# Design review: nanobody mutants against the ribosomal processing cysteine protease Prp

Target, the ribosomal processing cysteine protease Prp from Lactobacillales (possibly one domain of it): MIQVTVHKKNQRIVSFEMTGHANYSEHGSDIVCAGVSALAITTVNSIEKLAGYQPFVEVDEVEGGYLYMEVVEDLTKEQELTTQILLNSLLLGLEDIQSEYQDFLAVTVA

Starting binder, a nanobody numbered sequentially along the chain: QVQLQESGGGLVQPGGSLRLSCAASGTIISRNVMGWYRQAPGKERELVASIPRLGFPMYAESVEGRFTISRDNVKNTLYLQMNSLKPEDTAMYYCRDFRTKSWGQGTQVTVSS

Here is the predicted structure of the unmutated complex.
Amino acid sequence: MIQVTVHKKNQRIVSFEMTGHANYSEHGSDIVCAGVSALAITTVNSIEKLAGYQPFVEVDEVEGGYLYMEVVEDLTKEQELTTQILLNSLLLGLEDIQSEYQDFLAVTVA
Amino acid sequence: QVQLQESGGGLVQPGGSLRLSCAASGTIISRNVMGWYRQAPGKERELVASIPRLGFPMYAESVEGRFTISRDNVKNTLYLQMNSLKPEDTAMYYCRDFRTKSWGQGTQVTVSS
Repeated sequence: MIQVTVHKKNQRIVSFEMTGHANYSEHGSDIVCAGVSALAITTVNSIEKLAGYQPFVEVDEVEGGYLYMEVVEDLTKEQELTTQILLNSLLLGLEDIQSEYQDFLAVTVA
Repeated sequence: QVQLQESGGGLVQPGGSLRLSCAASGTIISRNVMGWYRQAPGKERELVASIPRLGFPMYAESVEGRFTISRDNVKNTLYLQMNSLKPEDTAMYYCRDFRTKSWGQGTQVTVSS
């Protein structure tokens, strides 16, 4: 099961962490892993390209993968708005995947 | 030269407690995501707990409510407080620095009556 935790502070998304390994014997897990990875990577890249800064990111391929992203300090109002739109788009996409694949993806908003 | 040195493992009865330590040198753990992994015999390493720079710890479901990850930035040391230990917690426990991709040598935890 893939675990995603999205952390909010004052109603803004400040970080997300993705962990877990899709069990290869479960057919739905490969599709979920690919979808979650594509959304996460696209979101991180979109922040760089569209908001114009490098977020803090840690990626590790050990043990089914690890991805952590957090916003940086001192963003302009435009950067903050674009970042929050992209992060909320990610959350909406993850919640849509979870609604179809509840056994393979757990999304928690903390 | 990044070095991570785990300690604090041992033999403990079910329901007991242990506190693991990971002393770090060559890296500043407050600037990184840090984590604890464990590996039982014949199994893959699994992430047990992580603590990112923002300090919001995250836990595997199997240890939630029983384990607490923390760090002391002055001592540059990562901790794992393990309470209510169960036989299934028996494993080699490893410290991980996600930025440097570094592992410690591990410390054995054995929970047996």

Every structure and outcome below is a prediction model's view of the interface; nothing was measured in a laboratory.

1. The first mutant carried F98Y in CDR3, and its predicted affinity decreased. In the starting design, the binder's Phe98 packed on the target's Tyr66. Tyr98 kept that contact and added packing on Asp60. The substitution only adds a hydroxyl to the ring, and the modelled contacts, if anything, grew, so they do not explain the loss. The starting design remained the best design so far.

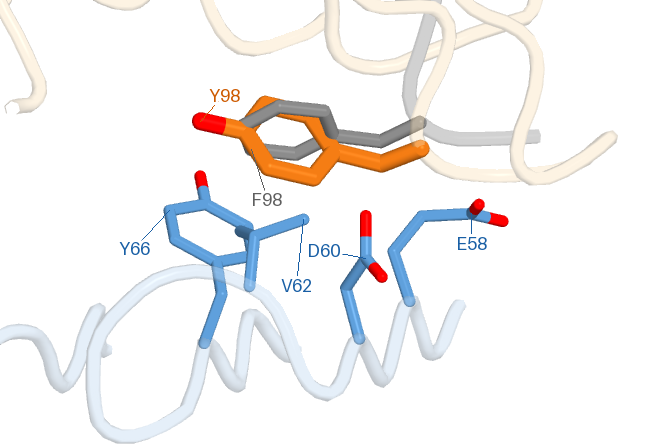
F98Y in close-up, with the old side chain gray, the new one orange, and the target's Glu58, Asp60, Val62 and Tyr66 blue. Each close-up shows one of several predicted models, with close polar atoms joined by dashes; the discussion ignores those that don't recur across predictions.

2. P52G, in CDR2, was expected to reduce affinity. Pro52 had packed on the target's Tyr68, whereas Gly52 hardly met it. Elsewhere, the binder's Tyr37 lost its packing on Val62, and the binder's Glu44 no longer sat close to the like-charged Glu63 of the target. Glycine has no side chain to cover an aromatic ring, which probably accounts for part of the drop. The starting design was kept.

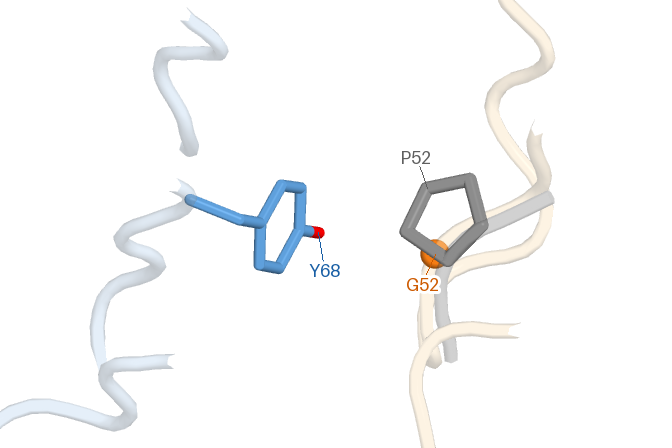
P52G in close-up, with the target's Tyr68.

3. F56W, also in CDR2, came out behind in the prediction. Phe56 had packed on the target's His7. Trp56 still did so and gained a hydrogen bond to the same residue, but the binder's Leu47 lost its packing on Thr19 and Tyr66. The bulkier side chain may have cost more in the surrounding contacts than its new hydrogen bond returned. The starting design stayed in place.

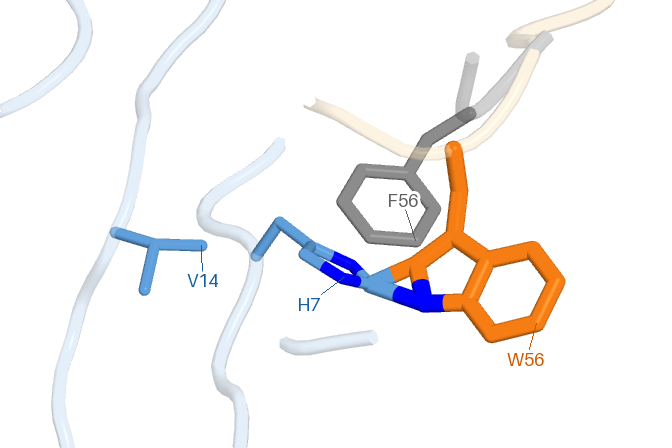
F56W in close-up, with the target's His7 and Val14.

4. R53V was expected to reduce affinity greatly. In CDR2, Arg53 had packed on the target's Phe56 and formed a salt bridge with Glu70. The model could not place Val53 reliably, so no contact can be credited to it. Valine carries no charge and cannot replace the salt bridge, a likely reason for so large a fall. The starting design was again retained.

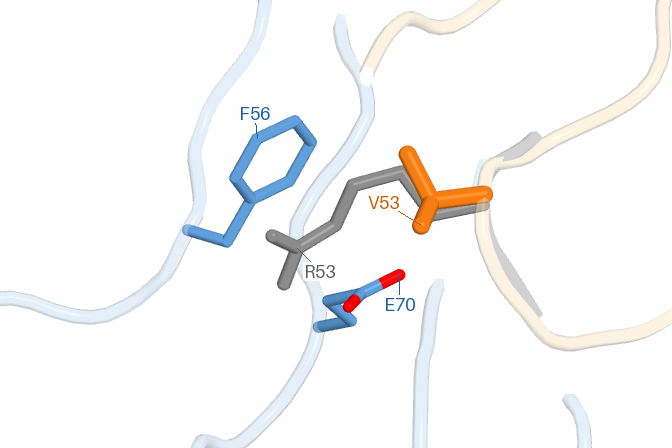
R53V in close-up, laid onto the earlier design's pose, with the target's Phe56 and Glu70.

5. R31L, in CDR1, was expected to hurt. Arg31 had only grazed the target's Phe56, and Leu31 had no dependable position in the model. With so little contact to lose, the listed interactions do not explain the result. The starting design still stood as the best.

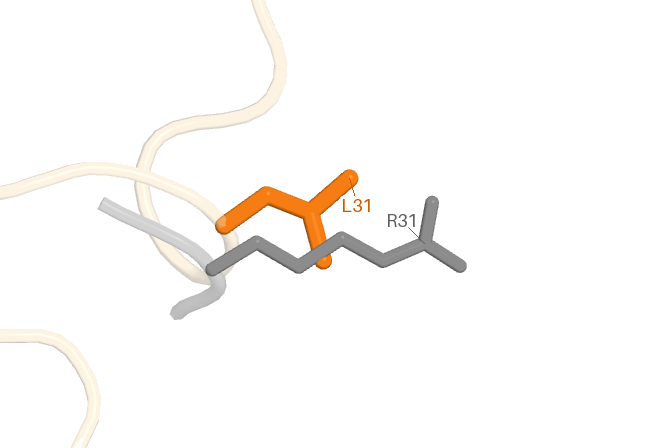
R31L in close-up, where no target residue lies close enough to be drawn.

6. V33N, in CDR1, came out ahead in the prediction and became the best design so far. Val33 had packed on the target's Glu58, Tyr66 and Tyr68. Asn33 kept the packing on both tyrosines and added a hydrogen bond to Tyr66, while the binder's Arg96 gained packing on Val62. There were costs: Leu47 lost its contact with Tyr66, and Arg99 lost both its packing on Glu58 and its backbone hydrogen bond to it. A compact polar side chain probably suited this spot because it could hydrogen-bond while still resting against the aromatic rings.

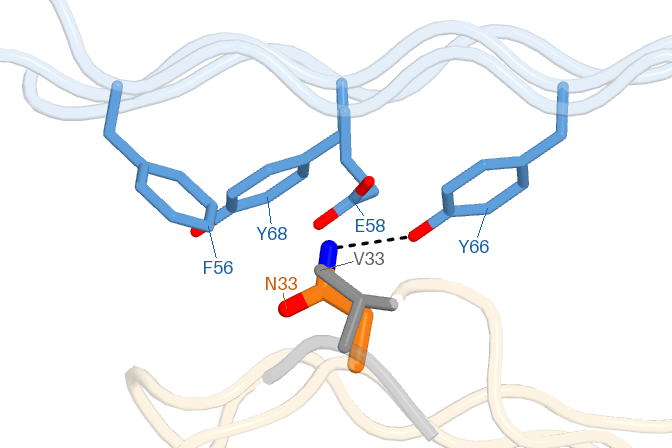
V33N in close-up, with the target's Phe56, Glu58, Tyr66 and Tyr68.

7. The next mutant combined R53F and L54Y, neighbors in CDR2, and its predicted affinity decreased sharply. Arg53 had packed on the target's Phe56 and paired with Glu70 in a salt bridge; Leu54 had packed on Glu70. Neither Phe53 nor Tyr54 could be positioned with confidence. Phenylalanine cannot supply arginine's positive charge, which probably contributed, but the two substitutions cannot be separated here. The V33N design was kept.

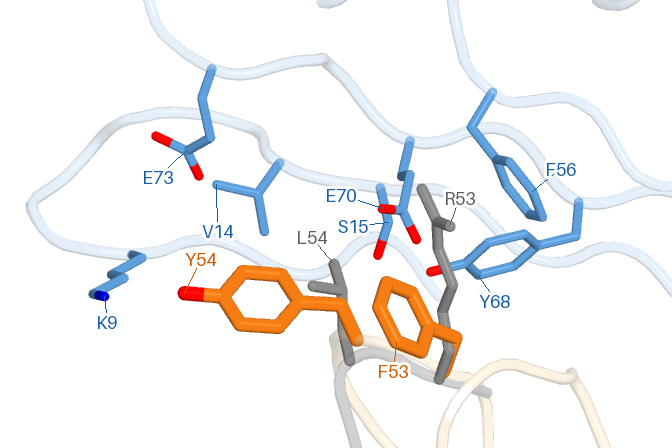
R53F and L54Y in close-up, laid onto the earlier design's pose, with the target's Lys9, Val14, Ser15, Phe56, Tyr68, Glu70 and Glu73.

8. Y59T in CDR2 and F98L in CDR3 were made together, and the pair was expected to reduce affinity. Tyr59 had scarcely met the target's Gln3; Thr59 formed a backbone hydrogen bond to it. Leu98 held the same packing on Asp60 and Tyr66 as Phe98. Leu54 gained backbone hydrogen bonds to Ser15 and Tyr68, and the binder's Phe56 gained packing on Ala110. Against this, Tyr37 and Arg96 lost packing on Val62, and Met58 lost packing on Glu17. The lost packing may have outweighed the gains, but neither substitution can be singled out. The V33N design remained in front.

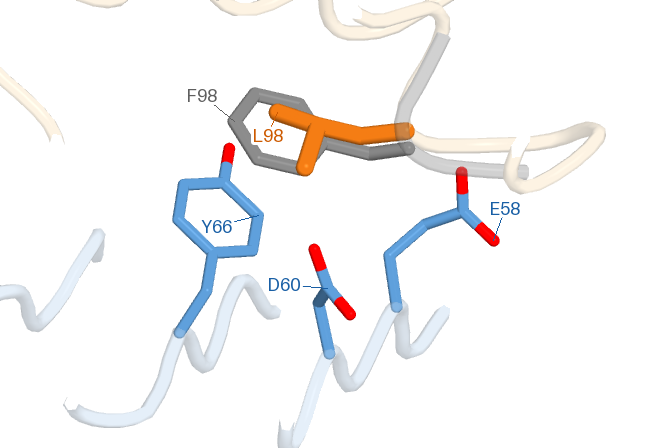
F98L in close-up, with the target's Glu58, Asp60 and Tyr66.

9. L54W in CDR2 and R99Y in CDR3 formed another double mutant, which fell far behind in the prediction. Leu54 had packed on the target's Glu70, and Arg99 had made only marginal contact with Glu58. Neither Trp54 nor Tyr99 settled into a trustworthy position. Tryptophan is much larger than leucine and may not have fitted, though the share owed to each substitution is unknown. The V33N design was carried on.

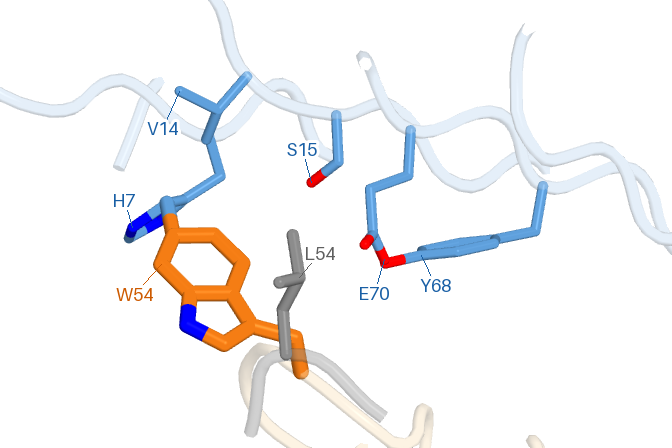
L54W in close-up, with the target's His7, Val14, Ser15, Tyr68 and Glu70.

10. F98Y and R99H, adjacent in CDR3, were introduced together, and predicted affinity increased, making this mutant the best design so far. Tyr98 kept the packing on the target's Asp60 and Tyr66 and added Val62. His99 hydrogen-bonded to Glu58, which Arg99 had only skimmed. Asn33 also gained a hydrogen bond to Glu58, Pro52 gained packing on Glu17, and the binder's Phe56 gained packing on Ala110. Polar groups facing Glu58 plausibly helped. F98Y alone had fared worse in the starting design, but that design also had Val33, so the difference cannot be assigned to His99 alone.

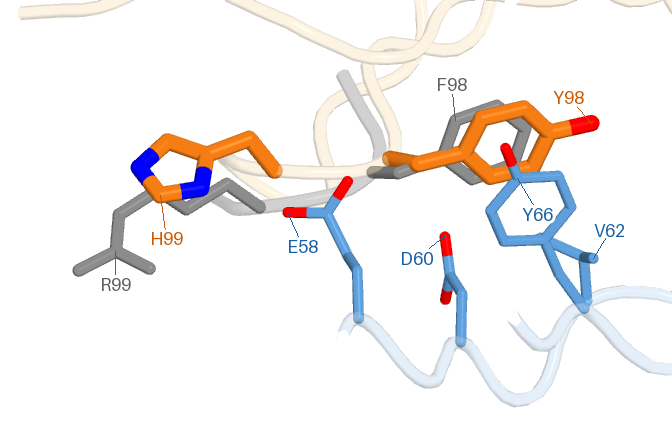
F98Y and R99H in close-up, with the target's Glu58, Asp60, Val62 and Tyr66.

11. P52T, in CDR2, was expected to enhance affinity, and it replaced the previous best. Pro52 had packed on the target's Glu17 and Tyr68; Thr52 kept only Tyr68. The binder's Phe56 gained packing on Lys9 and Val14 but lost Ala110, and Met58 lost Gln3. Threonine is small yet still has a side chain to set against Tyr68, unlike the glycine tried earlier. The broader packing of Phe56 may also have contributed.

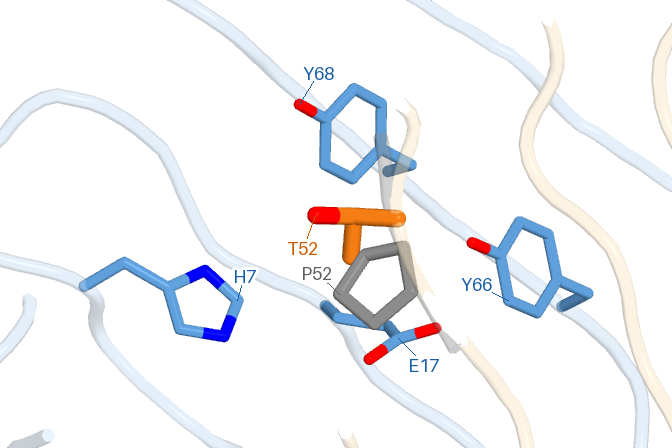
P52T in close-up, with the target's His7, Glu17, Tyr66 and Tyr68.

12. N33W, in CDR1, was expected to hurt badly. Asn33 had hydrogen-bonded to the target's Glu58 and Tyr66 and packed on Tyr66 and Tyr68. Trp33 had no reliable placement, so none of those contacts could be counted on. Its much larger side chain probably did not fit the space that asparagine had filled. The P52T design stayed the best.

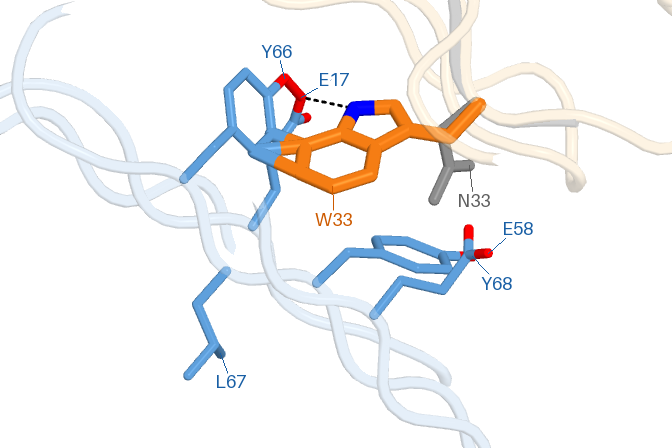
N33W in close-up, with the target's Glu17, Glu58, Tyr66, Leu67 and Tyr68.

13. R53Y and F56W, both in CDR2, were combined, and the mutant came out far behind in the prediction. Arg53 had packed on the target's Phe56 and Tyr68 and formed a salt bridge with Glu70; Tyr53 offered only a hydrogen bond to Glu70. Trp56 kept its packing on His7 but lost Lys9 and Val14. Asn33 also lost its hydrogen bond to Glu58 and its packing on Tyr68, and Leu54 lost Glu70. Swapping a charged pair for a neutral hydrogen bond was probably part of the cost, though the two substitutions were not separated. The P52T design was retained.

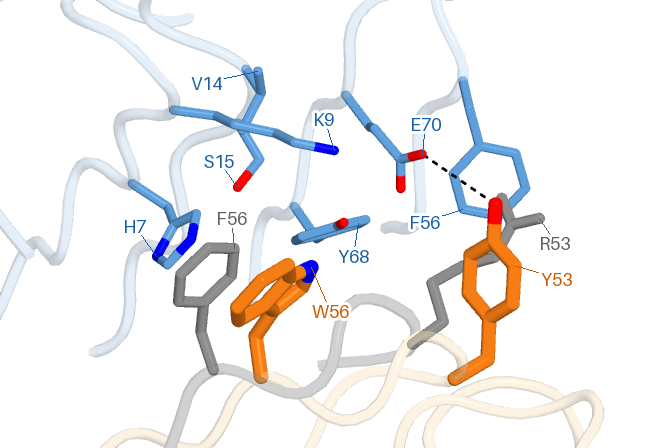
R53Y and F56W in close-up, with the target's His7, Lys9, Val14, Ser15, Phe56, Tyr68 and Glu70.

14. R96D, in CDR3, was expected to reduce affinity greatly. Arg96 had formed a salt bridge with the target's Asp60 and packed on Val62. The model gave Asp96 no dependable position. The substitution reverses the charge, so a negative side chain near Asp60 would be expected to repel rather than attract. The P52T design held its place.

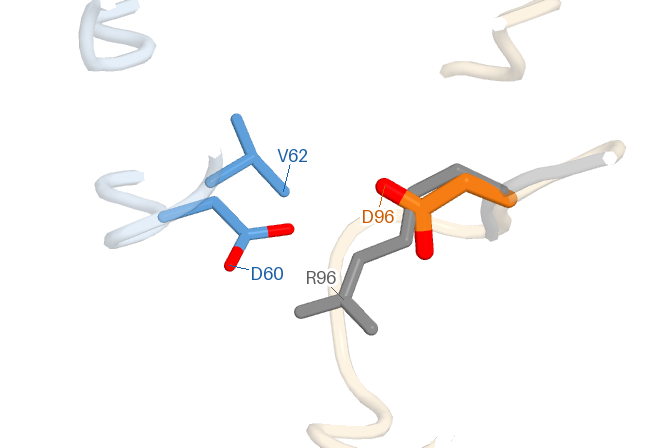
R96D in close-up, laid onto the earlier design's pose, with the target's Asp60 and Val62.

15. F56W was made again, this time alone in the P52T design, and predicted affinity decreased. Phe56 had packed on the target's His7, Lys9 and Val14, but Trp56 kept only His7. Met58 gained packing on Gln3 and Thr5, evidently without making up the difference. As in the starting design, the larger ring seemed to suit this site less well than phenylalanine. The P52T design was kept.

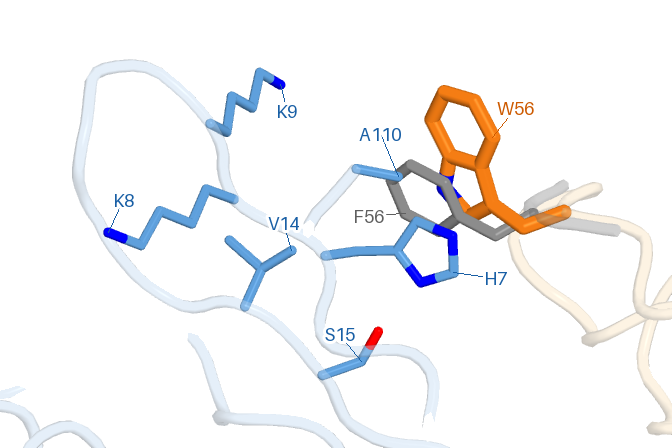
F56W in close-up, with the target's His7, Lys8, Lys9, Val14, Ser15 and Ala110.

16. N33Q, in CDR1, was expected to reduce affinity greatly. Asn33's hydrogen bonds to the target's Glu58 and Tyr66, and its packing on Tyr66 and Tyr68, were replaced by a Gln33 that the model could not place confidently. Glutamine has the same amide group on a longer side chain, so length, rather than polarity, was probably the problem. The P52T design was not displaced.

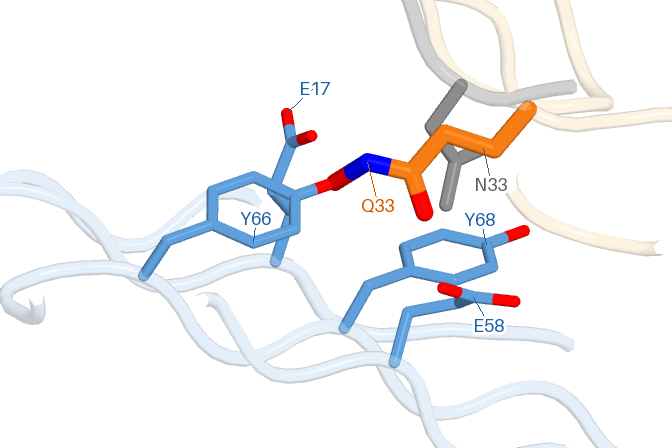
N33Q in close-up, with the target's Glu17, Glu58, Tyr66 and Tyr68.

The overall best was therefore the P52T design, which carried V33N, P52T, F98Y and R99H and was predicted to bind far better than the starting nanobody.

Final binder: QVQLQESGGGLVQPGGSLRLSCAASGTIISRNNMGWYRQAPGKERELVASITRLGFPMYAESVEGRFTISRDNVKNTLYLQMNSLKPEDTAMYYCRDYHTKSWGQGTQVTVSS

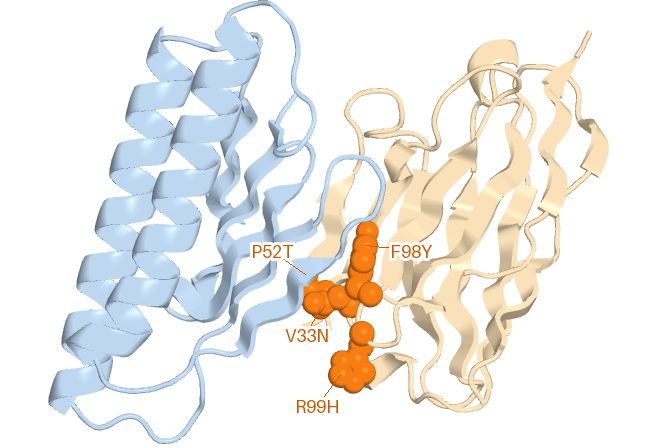
The whole final complex, with the target pale blue, the binder pale orange, and the side chains that differ from the start shown as orange spheres.

**What this target wants from a binder**

The predictions favored a binder that met the target's acidic residues with positive or hydrogen-bonding side chains and its aromatic residues with well-sized packing. Position 53 called for arginine, facing Glu70 and Phe56: valine alone fell far behind, as did phenylalanine and tyrosine in double mutants. Position 96 also favored arginine, facing Asp60 and Val62, and a negative charge there is best avoided. Position 33 favored asparagine, between Glu58 and the two tyrosines, Tyr66 and Tyr68; valine was less favorable, and the longer glutamine and bulky tryptophan were much worse. Position 52 needed a small side chain that still reached Tyr68, with threonine ahead of proline and glycine behind it. Position 56 favored phenylalanine over tryptophan in both backgrounds tested.

Other lessons are less certain. Tyrosine at 98 and histidine at 99 did well together beside Asn33, but their separate contributions there remain unknown. Leucine at 54 was replaced only in double mutants, so keeping it is the cautious choice. Ser50, which hydrogen-bonded to Glu17, and Lys101, which hydrogen-bonded to the backbone of Val59, were never varied; their contacts are a reason to preserve them, not proof that they are optimal.